# Substitutions in a nanobody against a Fusibacter nucleotidyltransferase domain protein

The target was the polymerase beta nucleotidyltransferase domain-containing protein from Fusibacter.

Target sequence: MSKAIHLTQEEIVELKRMLSEHLEDEMVILFGSRINGKSHTHSDLDLAIKAADKLSWSKMSDLRETFEDASFPFRIDFLDYHRISTEFQMIIDKTGILFNYQI

Starting nanobody, numbered sequentially along the chain: QVQLVESGGGLVQPGGSLRLSCVDSRSVNSKTLKNWYRQAPGKERELVAALLGTGLTAYADSVKGRFTISRDNAKNTVYLQMRDLKPEDTAVYYCNLKHIFDPEPGPWGQGTQVTVSS

Backbone model:
């Protein structure tokens, strides 16, 4: 637990609930301003999903739509780890934290 | 046309230092990566350091603690400060600018040769 997540406890609980409804075995990595301490209330939450393989576009669309309808005070920027460049993967791996969304 | 120019390489003794420069006038934003790579003779080009437009950095394990990537946006320049150089660091060094979603490497410049010899 070397890095803090800049989210309220209520936001963490809701995030876990919603992710667990759509994901099962996929790793979720949080990164960006809410992990590096430079966020404010409305900063985006940056989230990479690392599954065994690329997620389908329809799966990603469903996730984005579900979370657009949520009542978070910020947007969640969903990325598929396997669809980003190797260089960005290295940044996410080195600067992000694994988010345990299992209930 | 030509979009990037590497410079600053040279011949140094083990333990020495060099600072590489890369000038690239293309526009950058928070989703732009500026990266350094190297290619030793007979080996594949490998990623050495990455810098995201937000300021996040990451390094290959082989250079962690010895190399530092930084930028000067006013000069459209990214730097690689190399310290405690080793013979294994001998390679042609390349920079590249790409979007976080770009799957392809390149276009590549000519690179700059770094030679570390005892």

All structures and outcomes were computed predictions, and nothing was measured in a laboratory.

Round 1. The modeled complex suggested that A50Y+F101R greatly loosened binding relative to the starting nanobody, the first reference. Binder A50, in CDR2, had rested against target I91, and binder F101, in CDR3, against target L79 and I84. The variant could not be placed reliably. Crowding by tyrosine and the cost of bringing arginine's charge to a nonpolar patch were both plausible causes.

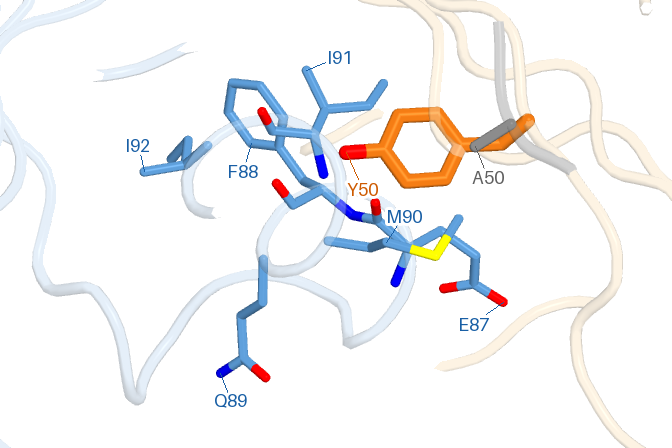
A50Y laid onto the reference pose, with the old side chain gray, the new one orange, and target E87, F88, Q89, M90, I91 and I92 blue. Only one of the repeated predictions is pictured each time, with dashes for its possible hydrogen bonds; the text goes by what most predictions agree on, which may be fewer bonds.

Round 2. In the I100V variant, predicted recognition of the target was poorer than in the reference. Binder I100, in CDR3, had hydrogen-bonded through its backbone to target S85 while its side chain lay against target F88. No dependable pose emerged, but valine, one carbon smaller, may have covered the aromatic ring less well.

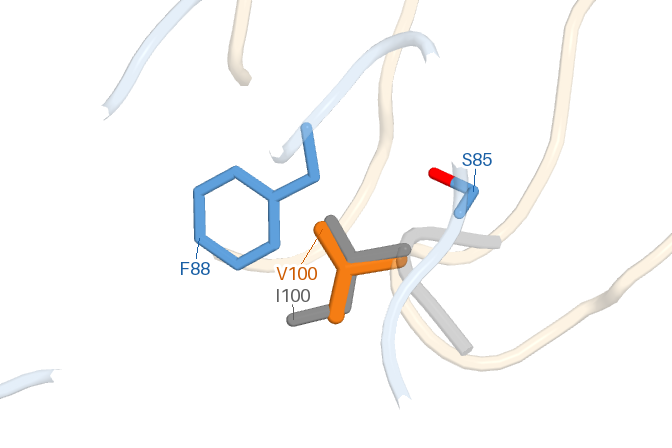
I100V beside target S85 and F88.

Round 3. Under L56T+A58S, the interface was expected to become much weaker. In CDR2, binder L56 had met target I91, and binder A58 had fitted against M90, I91 and K94 on the same target helix. The variant's position was uncertain. Both substitutions put hydroxyl groups where hydrocarbon had served, which probably suited this largely nonpolar surface poorly.

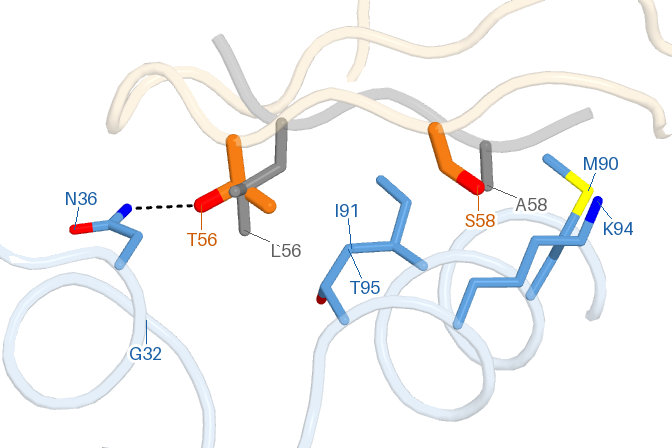
L56T+A58S with target G32, N36, M90, I91, K94 and T95.

Round 4. In the model, L33I+L52S appeared to leave the nanobody better at binding the target. Binder I33, in CDR1, kept leucine's contacts with target E87 and F88. In CDR2, binder L52 had pressed against target F88, whereas serine only grazed F88 and I91. The contacts did not explain the gain, although a smaller residue at 52 might have let its neighbors settle. Both substitutions entered the new reference.

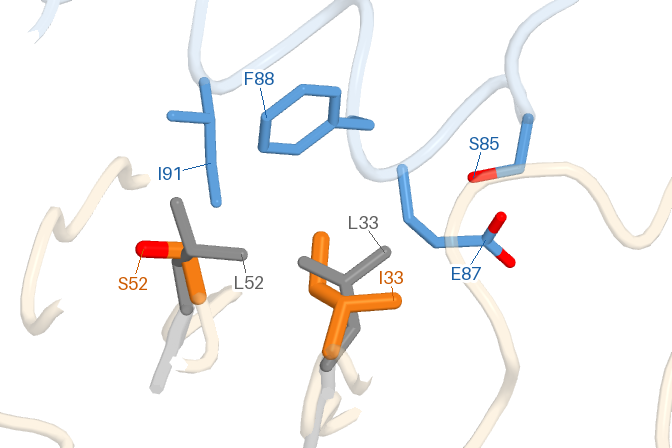
L33I+L52S with target S85, E87, F88 and I91.

Round 5. With I100Y, the nanobody was predicted to bind far more loosely than the reference. Tyrosine retained the backbone hydrogen bonds to target S85 and still lay against target F88, so no lost contact accounted for the decline. The site may have accommodated isoleucine's shape better than a large ring with a polar tip.

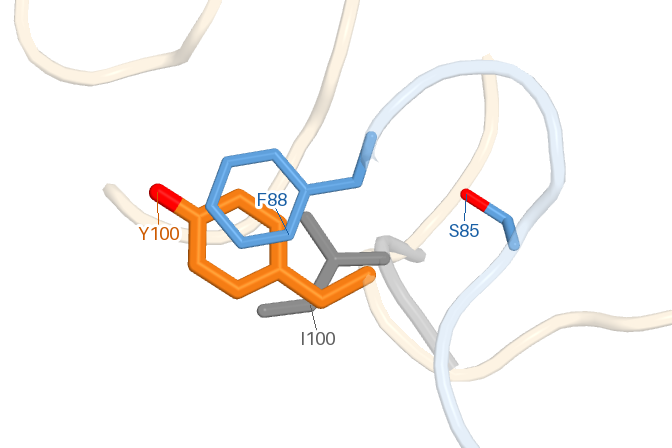
I100Y beside target S85 and F88.

Round 6. L56P weakened the computed affinity for the target. In the reference, binder L56 sat against target G32 and I91, while proline only brushed target N36, I91 and T95. Proline's ring folds back onto its own backbone, so it probably lacked leucine's reach and may also have constrained CDR2.

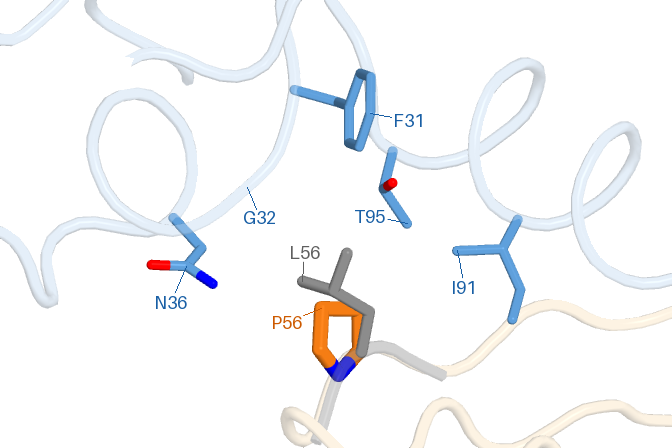
L56P with target F31, G32, N36, I91 and T95.

Round 7. The modeled complex indicated that N35H loosened binding relative to the reference. Binder N35, in CDR1, lay against target E87, and histidine did the same, leaving the loss unexplained. Since binder Y37 hydrogen-bonded to that glutamate and binder K98 formed a salt bridge with it, a bulkier neighbor might have strained a closely fitted polar site.

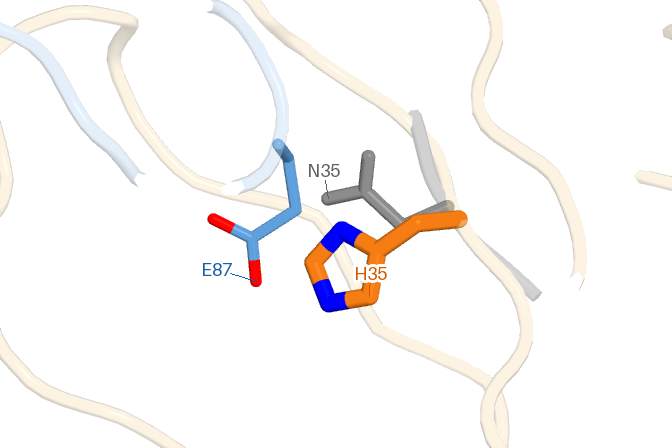
N35H beside target E87.

Round 8. In the I100V+D102E variant, modeled recognition was far poorer than in the reference. Binder V100 kept the backbone hydrogen bonds to target S85 and touched target I84 as well as F88. Binder E102, like the aspartate before it, scarcely reached target S85. These contacts offered no clear cause. Valine alone had been unfavorable in round 2, but on an earlier reference, so each substitution's share remained uncertain.

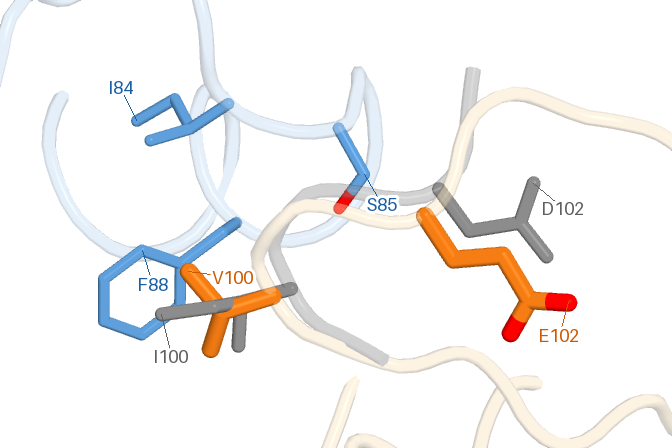
I100V+D102E with target I84, S85 and F88.

Round 9. Under A58G+H99F, the interface was predicted to weaken. Without alanine's methyl group, binder position 58 lost target K94 and kept only faint contact with target M90 and I91. In CDR3, binder F99 skimmed target S85, as histidine had. Elsewhere, binder S52 gained contact with target F88 and binder L56 with target F31, apparently without making up the loss.

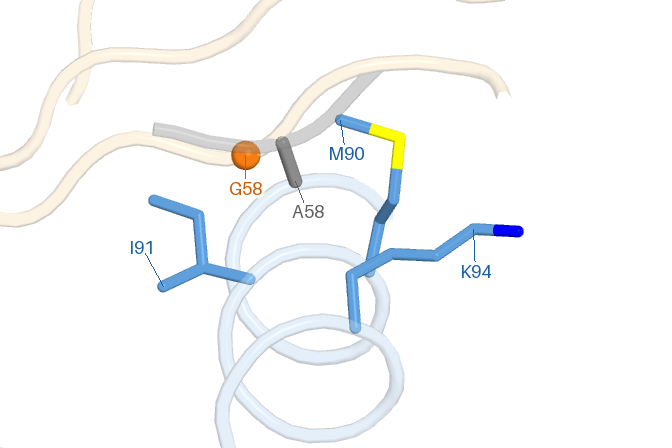
A58G with target M90, I91 and K94.

Round 10. In the model, I33R+L56Y appeared to leave the nanobody much worse at binding. Binder I33 had adjoined target E87 and F88, and binder L56 target G32 and I91. The variant had no trustworthy pose. Although arginine can pair with glutamate, target E87 already had a partner in binder K98, and either larger side chain might have overfilled its site.

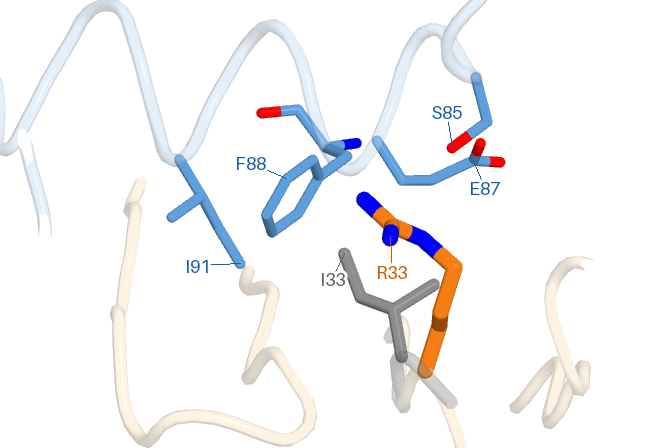
I33R laid onto the reference pose, with target S85, E87, F88 and I91.

Round 11. With A58G alone, the nanobody was expected to bind far more loosely than the reference. Close packing against target M90, I91 and K94 again dwindled to light contact with M90 and I91. The methyl group probably filled a small space against the helix, and glycine may also have made the backbone more mobile. The milder loss in round 9 suggested that H99F had partly compensated there.

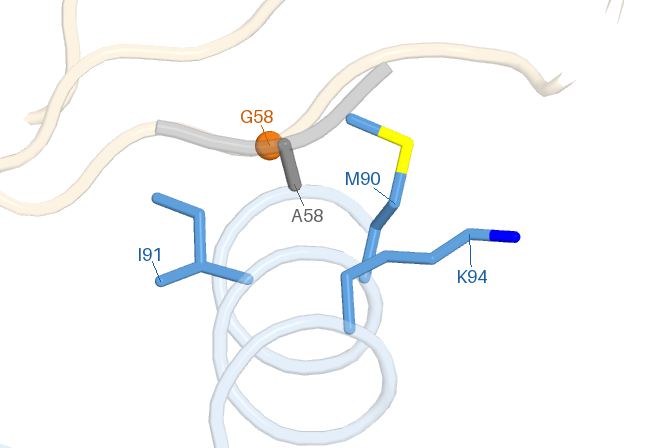
A58G beside target M90, I91 and K94.

Round 12. K31L improved the predicted affinity for the target. Binder K31, in CDR1, had made only marginal contact with target D77, and leucine made no persistent contact with the target. No new interaction explained the gain, which may have come indirectly from the conformation of the loop. K31L was carried forward into the reference.

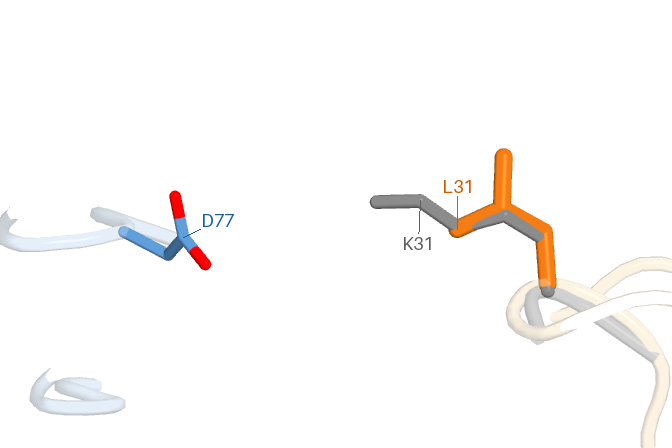
K31L with target D77.

Round 13. The modeled complex suggested that A50F+I100Q greatly loosened binding relative to the reference. Binder A50 had touched target I91, and binder I100 had engaged target S85 and F88. The new contacts could not be established with confidence. As in round 1, an aromatic ring at 50 may have been too large, while glutamine's polar amide may have been a poor partner for target F88.

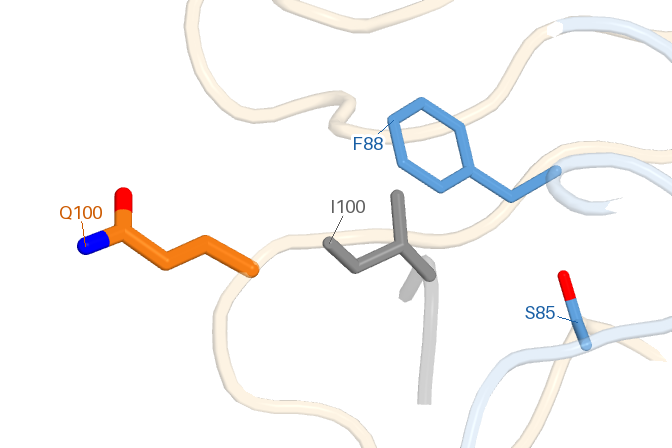
I100Q laid onto the reference pose, with target S85 and F88.

Round 14. In the I33L+K34M variant, predicted recognition was about equal to that of the reference, which was retained. Binder I33 by then contacted target E87, F88 and I91, and leucine kept E87 and F88. Neither lysine nor methionine at binder position 34 engaged the target steadily. Position 33 thus seemed to accept either isomer, hinting that L52S had mattered more in round 4, although no variant isolated it.

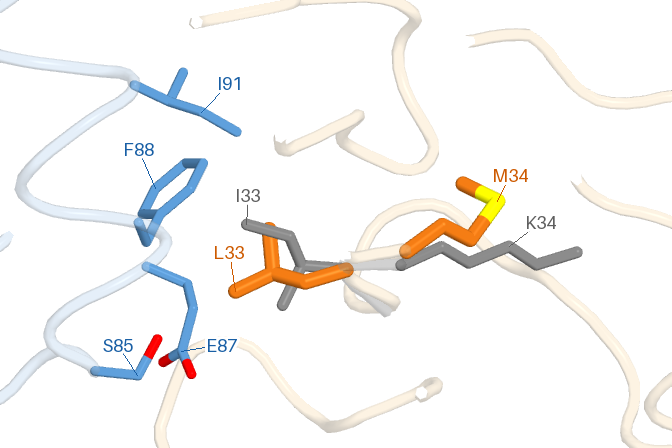
I33L+K34M with target S85, E87, F88 and I91.

Round 15. With S52Y+I100N, the nanobody was predicted to bind much more loosely. Binder S52 had only skirted target F88 and I91, whereas binder I100 had rested on F88 and hydrogen-bonded to target S85. No reliable arrangement was found for the variant. Tyrosine may have crowded the helix, and asparagine, like the other replacements at 100, probably could not reproduce isoleucine's nonpolar fit.

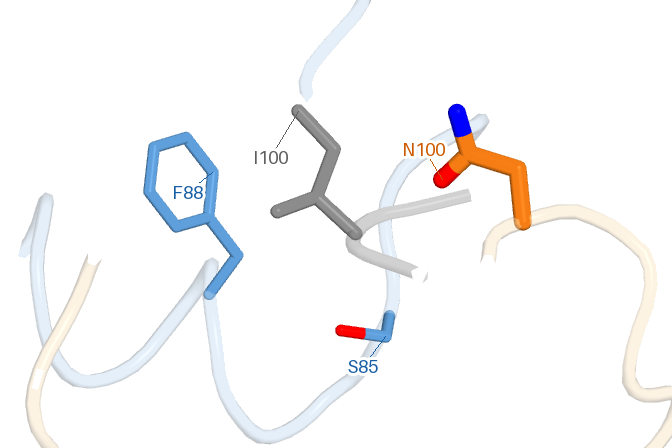
I100N laid onto the reference pose, with target S85 and F88.

Round 16. H99N+P103K improved the computed affinity for the target. In CDR3, binder N99 gave up histidine's slight contact with target S85. Binder P103 had made no lasting target contact, but lysine hydrogen-bonded to the backbone of target H82 and I84. Its long, flexible side chain and terminal ammonium group suit exposed carbonyl oxygens, so these bonds plausibly helped, though neither substitution was tested alone. Both were kept.

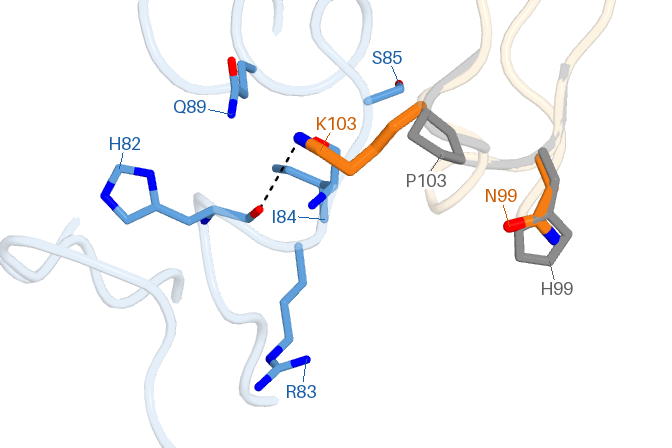
H99N+P103K with target H82, R83, I84, S85 and Q89.

The best design overall carried K31L+L33I+L52S+H99N+P103K. It was predicted to bind far better than the starting nanobody, and its interface was modeled with confidence.

Final sequence: QVQLVESGGGLVQPGGSLRLSCVDSRSVNSLTIKNWYRQAPGKERELVAALSGTGLTAYADSVKGRFTISRDNAKNTVYLQMRDLKPEDTAVYYCNLKNIFDKEPGPWGQGTQVTVSS

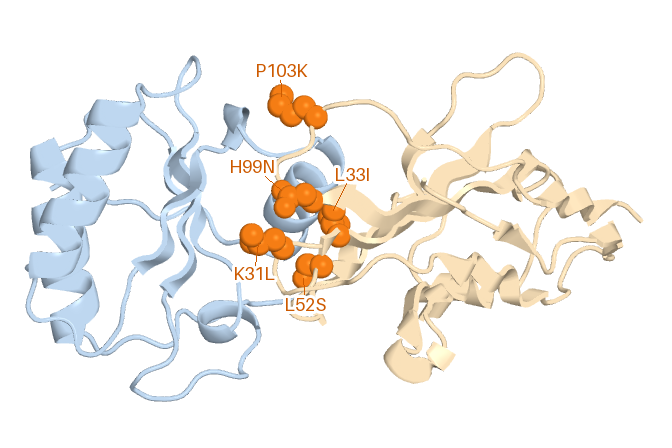
The whole final complex, with the target pale blue, the binder pale orange, and side chains that differ from the start as orange spheres.

The predictions favored a binder that covered the target helix from E87 to K94 with closely fitting aliphatic side chains. These were isoleucine or leucine at binder position 33 against target F88, leucine at 56 reaching target I91, and alanine at 50 and 58, where the helix lay close. Around target E87, the favored designs kept the polar binder residues N35, Y37 and K98. They also kept binder L47 against target E87 and M90, and a salt bridge from binder D61 to target K94. Binder positions 37, 47, 61 and 98 were never varied, so their value was inferred from contacts alone.

In CDR3, the predictions favored isoleucine at 100 over every alternative tried, with its backbone bonded to target S85 and its side chain on target F88. The best design also had binder F101 against target L79 and I84, and binder K103 reaching the backbone of the target loop. Binder L31, S52 and N99 accompanied predicted gains while making little or no target contact.

The predictions disfavored histidine at binder position 35, proline at 56 and glycine at 58. Combined substitutions also argued, less directly, against aromatic rings at 50, 52 and 56, arginine at 33 and 101, and polar replacements at 56, 58 and 100.